Fitting a minibinder to a bacterial DUF1330 protein

This site on a bacterial DUF1330 domain-containing protein mixes exposed hydrophobic side chains with charges of both signs. A binder must cover the former without burying the latter unpaired. Structures and changes in binding are all computed here, with no measurement to confirm them.

Target: MVEKYVDPTRDAFRTFRSLTSESEIHMLNLIRLRHSALYPEGHERHGQVVSSEDAYRAYGEESRPILKLVGGSIVYSANFELVLIGPESEHWDIVFIAQYPSTDAFVSMVKNPDYQKAVVHRQAAVCTSRLIRLSPKKAGDLFG

Starting binder: NDDIDVSGLSPEEKKEAGKIAFRLLEAVIAYMAANGGGSADSEEDDEALLLFRFIQNLQRQLQ

Modelled complex:
């Protein structure tokens, strides 16, 4: 089994769709970038020296109109500094949370052909990642 | 299991298969754009999404 964690598995996506929600969902993104971007054969950037940072930025810029179209937005962004408790080698390069108004909003985004064009940049940039679905709660004290 | 077995392909065959996979991806994208894709309720868009997944998995295995 390939353990890249760049794109969702078929089974994981099926489970995601089964968690139907007409209420806002949050998608927590933990991204580790490749040293340099790796574009597929046939892509205009294949064989070019492209930093993974530039590739991920291209993904962000090209996907932003589709994110807005489905009613999504970035609601949290941070610079990664340290995993204080965890495996010693664990690190992340990009950390953010995107909100979507519903499960169907996320599904519509990934079905969008312009998104599927944009996502080639993400696939070129990302070494490994986590994409974690959350149902948001009101912020409060430590347990609420 | 998302893996596709490409172990019988030479490096040159993998390169050519990669070019074909990318052309297929572009074709599916173009088809959906012409037909107004991106609806969560569309069965046609569900089929296209399966095709994207197949192509993306193939590209990963060919790298």

Each variant is compared with the reference, the best design so far, and its substitutions are kept only if it ranks higher. Substituted positions belong to the binder, and the residues they touch belong to the target.

Problem. In the binder's second helix, L50 touches R10, while Q56 hydrogen-bonds to Q116 and meets Q123. What follows from L to F at position 50 and Q to L at position 56?

Solution. The ranking hardly moves. F50 adds T9 and F13, and L56 meets V120 and Q123, but lost polar contacts, including binder R60's salt bridge to D7, may offset this.

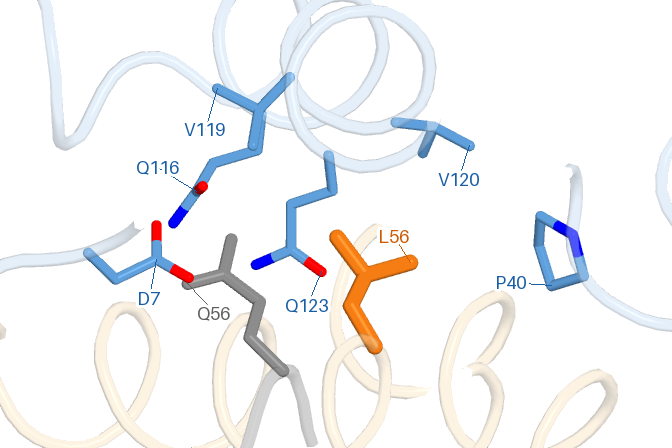
Q to L at position 56 near Q116, V120 and Q123, with the old side chain gray, the new orange and target residues blue. Each close-up shows one of several predicted models, with close polar atoms joined by dashes; some don't hold up in repeat predictions, and the text doesn't count them.

Problem. M32, in the first helix, rests on P113, and R53, in the second, on F13. How do M to R at position 32 and R to W at position 53 fare?

Solution. Predicted affinity increases, making this the reference. R32 only grazes P113, whereas W53 spans D7, P8, F13 and V110. The broad indole plausibly covers this largely hydrophobic patch better, though neither substitution is tested alone.

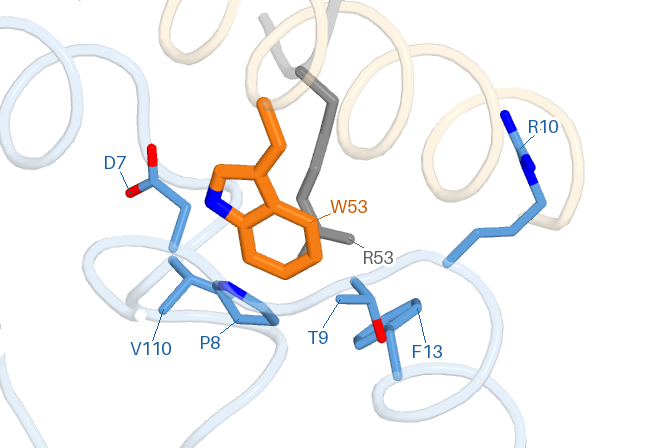
R to W at position 53, among D7, P8, F13 and V110.

Problem. G18 grazes E41, and R60 touches V6 and pairs with D7. What about G to A at position 18 and R to W at position 60?

Solution. The variant ranks lower. A18 reaches E41 and W60 lies against K4, probably too little to repay the lost salt bridge to D7.

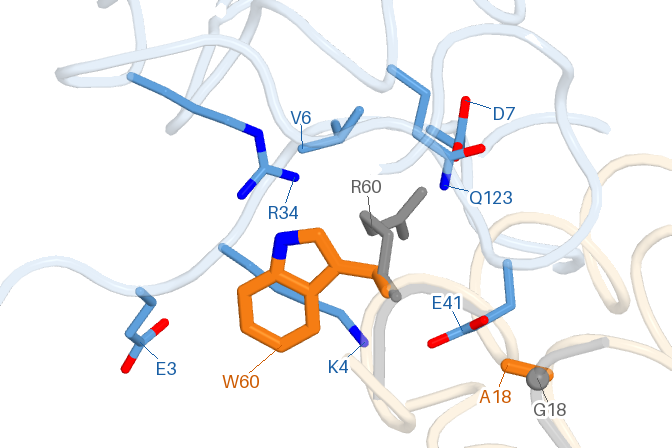
R to W at position 60 and G to A at position 18, with K4, D7 and E41.

Problem. Loop residue G37 skirts P113, and L49 contacts F13, V110 and K111. What do G to E at position 37 and L to M at position 49 do?

Solution. The modelled interaction gets weaker. E37 gains nothing and M49 loses F13, suggesting that branched leucine fits better.

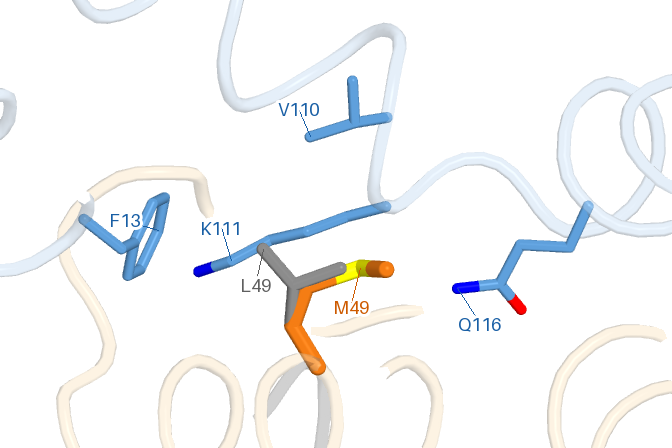
L to M at position 49, near F13, V110 and K111.

Problem. R23 brushes G42, and Q59 lies against P40. What comes of R to P at position 23 and Q to F at position 59?

Solution. The predicted effect is strongly negative. F59 keeps P40, and P23 merely brushes E41. Proline lacks a backbone NH and may distort the first helix, whose I29 loses K117.

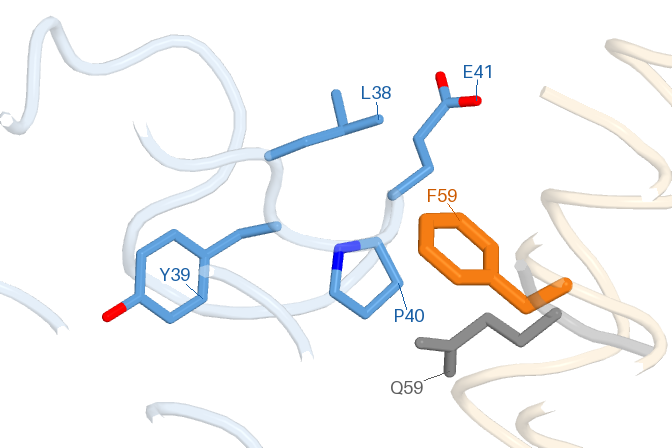
Q to F at position 59, beside P40.

Problem. A33 sits against P113, and R60 meets V6 and D7. How does the binder take A to W at position 33 and R to H at position 60?

Solution. Predicted affinity decreases sharply. W33 adds D114, and H60 touches E3 and V6 and hydrogen-bonds to R34. Losing the D7 pairing or crowding position 33 could be responsible.

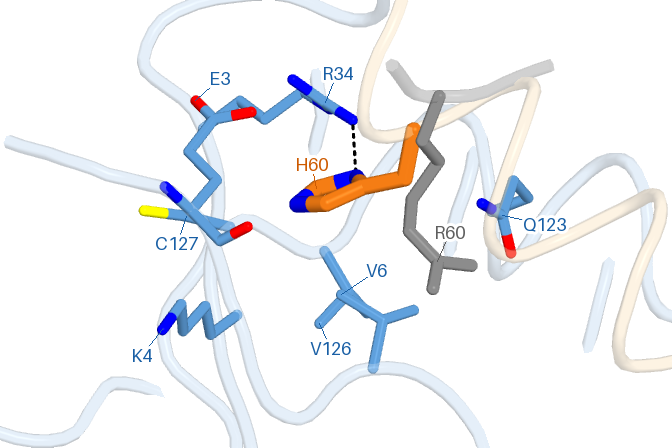
R to H at position 60, near E3, V6 and R34.

Problem. F22 covers P40, G42 and H43, and L49 meets F13, V110 and K111. What happens with F to A at position 22 and L to M at position 49?

Solution. The variant ranks far lower. A22 holds no lasting contact, and M49 only skims V110 and Q116. The drop exceeds that of the earlier M49 variant, which points to the missing ring.

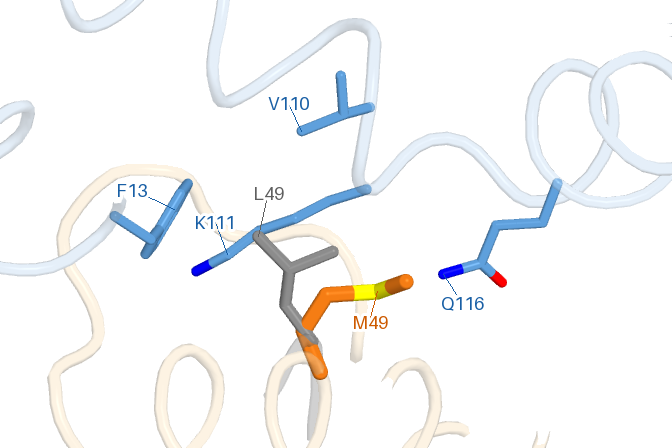
L to M at position 49, with F13, V110 and Q116.

Problem. In the loops, D3 grazes K4, while A40 touches D104 and makes backbone hydrogen bonds to R17 and K111. What about D to E at position 3 and A to I at position 40?

Solution. Predicted affinity is essentially unchanged. E3 pairs with K4, and I40 adds V107 and S108. These contacts do not explain the lack of gain.

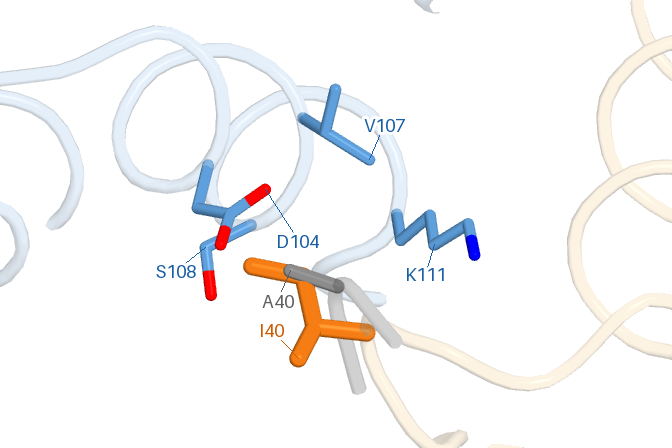
A to I at position 40, near D104, V107 and S108.

Problem. G18 lies at the edge of E41, and L50 touches R10 and F13. What results from G to K at position 18 and L to P at position 50?

Solution. The pair is predicted to impair binding severely, and no reliable bound arrangement emerges. Proline probably disrupts the second helix, although lysine may contribute.

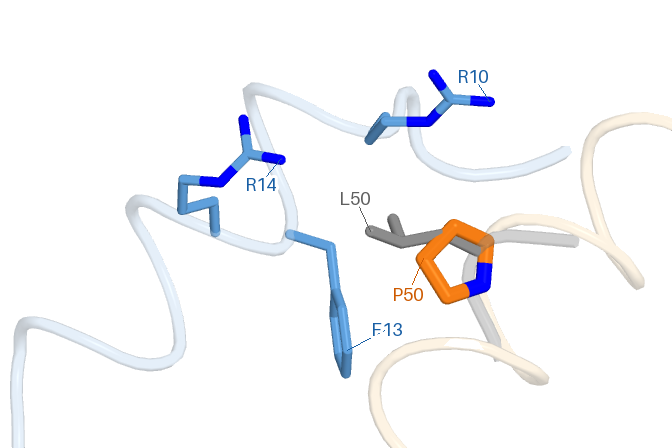
L to P at position 50, with R10, F13 and R14.

Problem. R60 meets V6 and D7, and terminal Q63 touches L38. How do R to Q at position 60 and Q to V at position 63 compare?

Solution. The modelled interaction gets much weaker. V63 retains L38, while Q60 hydrogen-bonds to R34 and touches Q123. The missing positive charge opposite D7 is the likely cost.

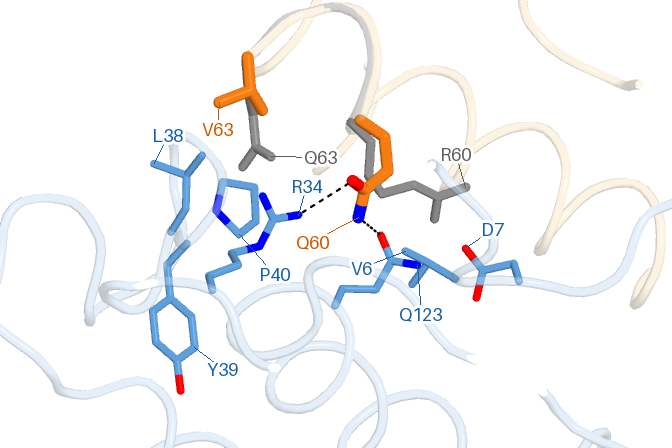
R to Q at position 60 and Q to V at position 63, with D7, R34 and L38.

Problem. Early in the second helix, D45 touches K111 and E47 brushes R14. What do D to T at position 45 and E to D at position 47 bring?

Solution. The predicted effect is negligible. T45 hydrogen-bonds to K111 and the shorter D47 loses touch, so neither original side chain seems essential here.

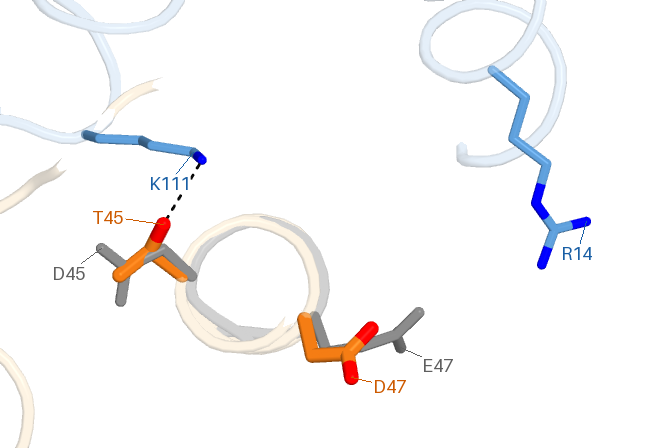
D to T at position 45 and E to D at position 47, with K111 and R14.

Problem. With W53 in place, L50 touches R10 and F13, while Q56 hydrogen-bonds to D7 and meets Q123. What now of L to F at position 50 and Q to L at position 56?

Solution. The variant ranks higher and becomes the reference. F50 extends to R14, L56 keeps Q123, and binder R60 gains a hydrogen bond to Q123. This pair was neutral earlier, so its value apparently depends on its surroundings, perhaps neighbouring W53.

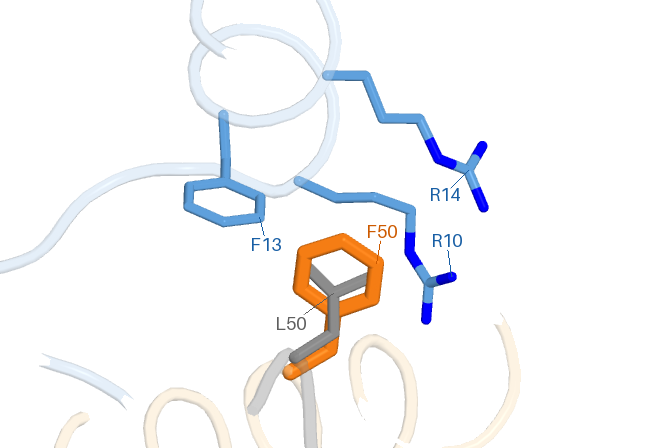
L to F at position 50, by R10, F13 and R14.

Problem. Loop residue S42 skims R17 and K111, and Q59 now only grazes P40. What follows from S to D at position 42 and Q to I at position 59?

Solution. The predicted effect is positive, and both are kept. D42 makes a backbone hydrogen bond to K111, and I59 settles against P40. An acid near basic residues and a hydrophobe against proline could each help.

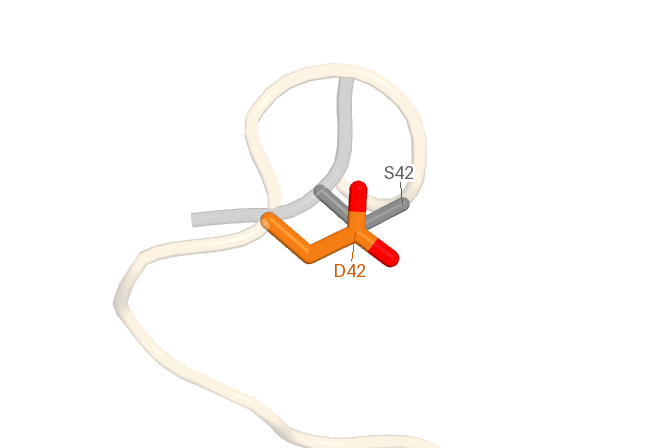
S to D at position 42, with no target residue close enough to draw.

Problem. L49 meets F13, V110 and K111, and F50 meets R10, F13 and R14. What about L to F at position 49 and F to V at position 50?

Solution. Predicted affinity decreases steeply. F49 keeps the same partners, but V50 retains only R10. Valine, short and poor in helices, may leave F13 exposed, and the ring at 49 may fit badly.

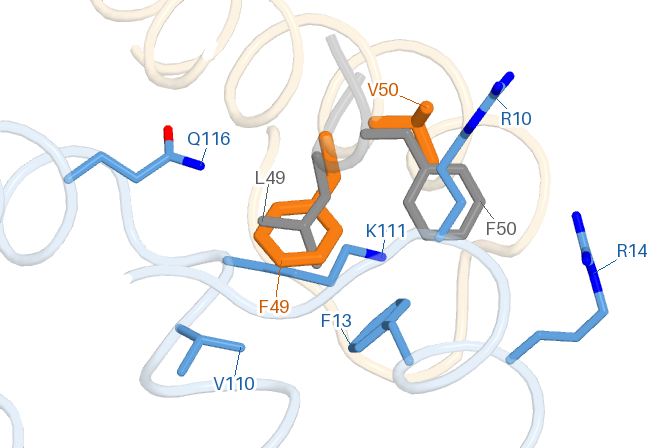
L to F at position 49 and F to V at position 50, around R10, F13 and V110.

Problem. D2 brushes T9, and F50 spans R10, F13 and R14. How do D to E at position 2 and F to L at position 50 fare?

Solution. The variant ranks about level. E2 touches T9, and L50 keeps R10 and F13. Leucine seems sufficient, hinting that L56 mattered in the earlier gain.

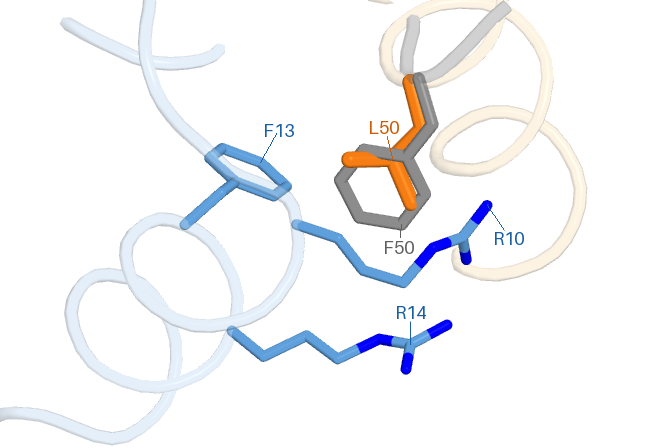
F to L at position 50, with R10, F13 and R14.

Problem. N1 has no lasting contact, and F22 covers P40, G42, H43 and V120. What comes of N to Q at position 1 and F to Y at position 22?

Solution. The modelled interaction holds steady. Q1 stays free and Y22 keeps the same partners, so either ring appears to serve.

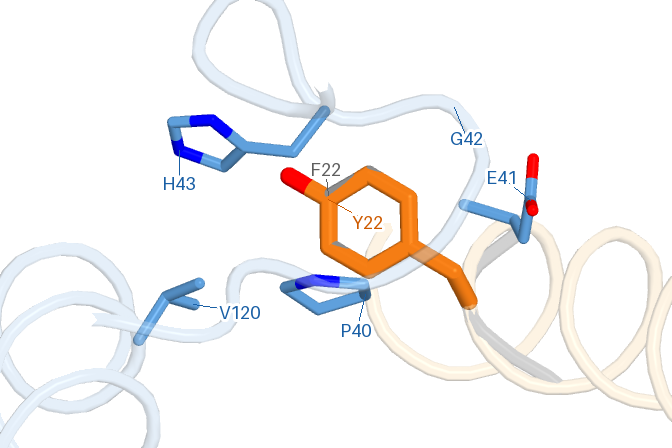
F to Y at position 22, near P40, H43 and V120.

Problem. W53 spans D7, P8, F13 and V110, and L56 touches Q123, with a backbone hydrogen bond. What do W to Y at position 53 and L to P at position 56 do?

Solution. The variant ranks much lower. Y53 loses F13 and V110, and P56 touches Q123 without the hydrogen bond. Both the smaller ring and a helix-bending proline are plausible causes.

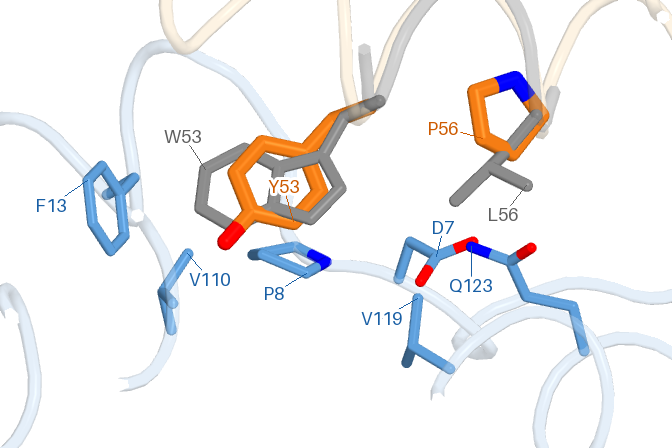
W to Y at position 53 and L to P at position 56, with F13, V110 and Q123.

Problem. D46 forms salt bridges with R17 and K111, and L49 meets F13, V110 and K111. What results from D to W at position 46 and L to Y at position 49?

Solution. The pair is predicted to impair binding greatly. W46 touches F13, R17, V107 and K111, and Y49 keeps leucine's partners. The added bulk probably cannot replace the salt bridges.

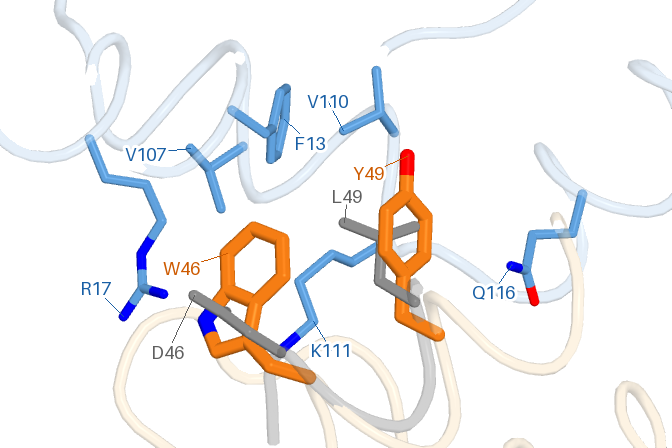
L to Y at position 49 and D to W at position 46, with F13, R17 and K111.

Problem. D3 pairs with K4, while R60 pairs with D7, touches V6 and hydrogen-bonds to Q123. What about D to E at position 3 and R to Y at position 60?

Solution. Predicted affinity decreases. E3 loses contact, while Y60 meets R34, L38, P40 and Q123 and hydrogen-bonds to the L38 and A124 backbones. E3 was tolerated before, so leaving D7 is the likelier cause.

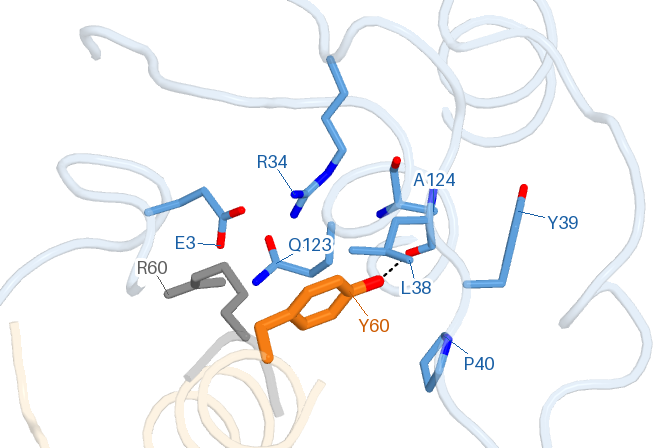
R to Y at position 60, near R34, L38, P40 and Q123.

The best design carries R32, D42, F50, W53, L56 and I59. It ranks far above the start, with a confidently predicted interface.

Final binder: NDDIDVSGLSPEEKKEAGKIAFRLLEAVIAYRAANGGGSADDEEDDEALFLFWFILNLIRQLQ

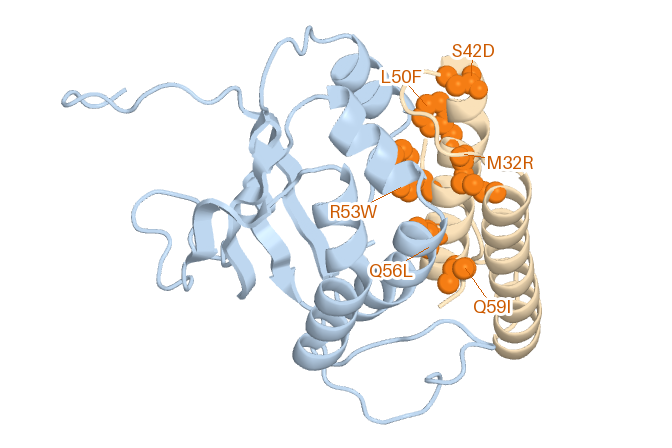
The final complex, target pale blue and binder pale orange, with changed side chains as orange spheres.

Although substitutions always came in pairs, the predictions favor a hydrophobic cover over the target's F13 and V110: tryptophan at binder position 53, leucine at 49, and phenylalanine or leucine at 50. They also favor an aromatic ring at 22 against the target's P40 and H43 and, more tentatively, aliphatic side chains at 56 and 59. Around these, they favor complementary charge, with arginine at 60 facing the target's D7 and acids at 46 and perhaps 42 near its R17 and K111. They argue against proline within either helix, small side chains at 22 or 50, methionine or rings at 49, and trading the salt bridges at 46 or 60 for bulk.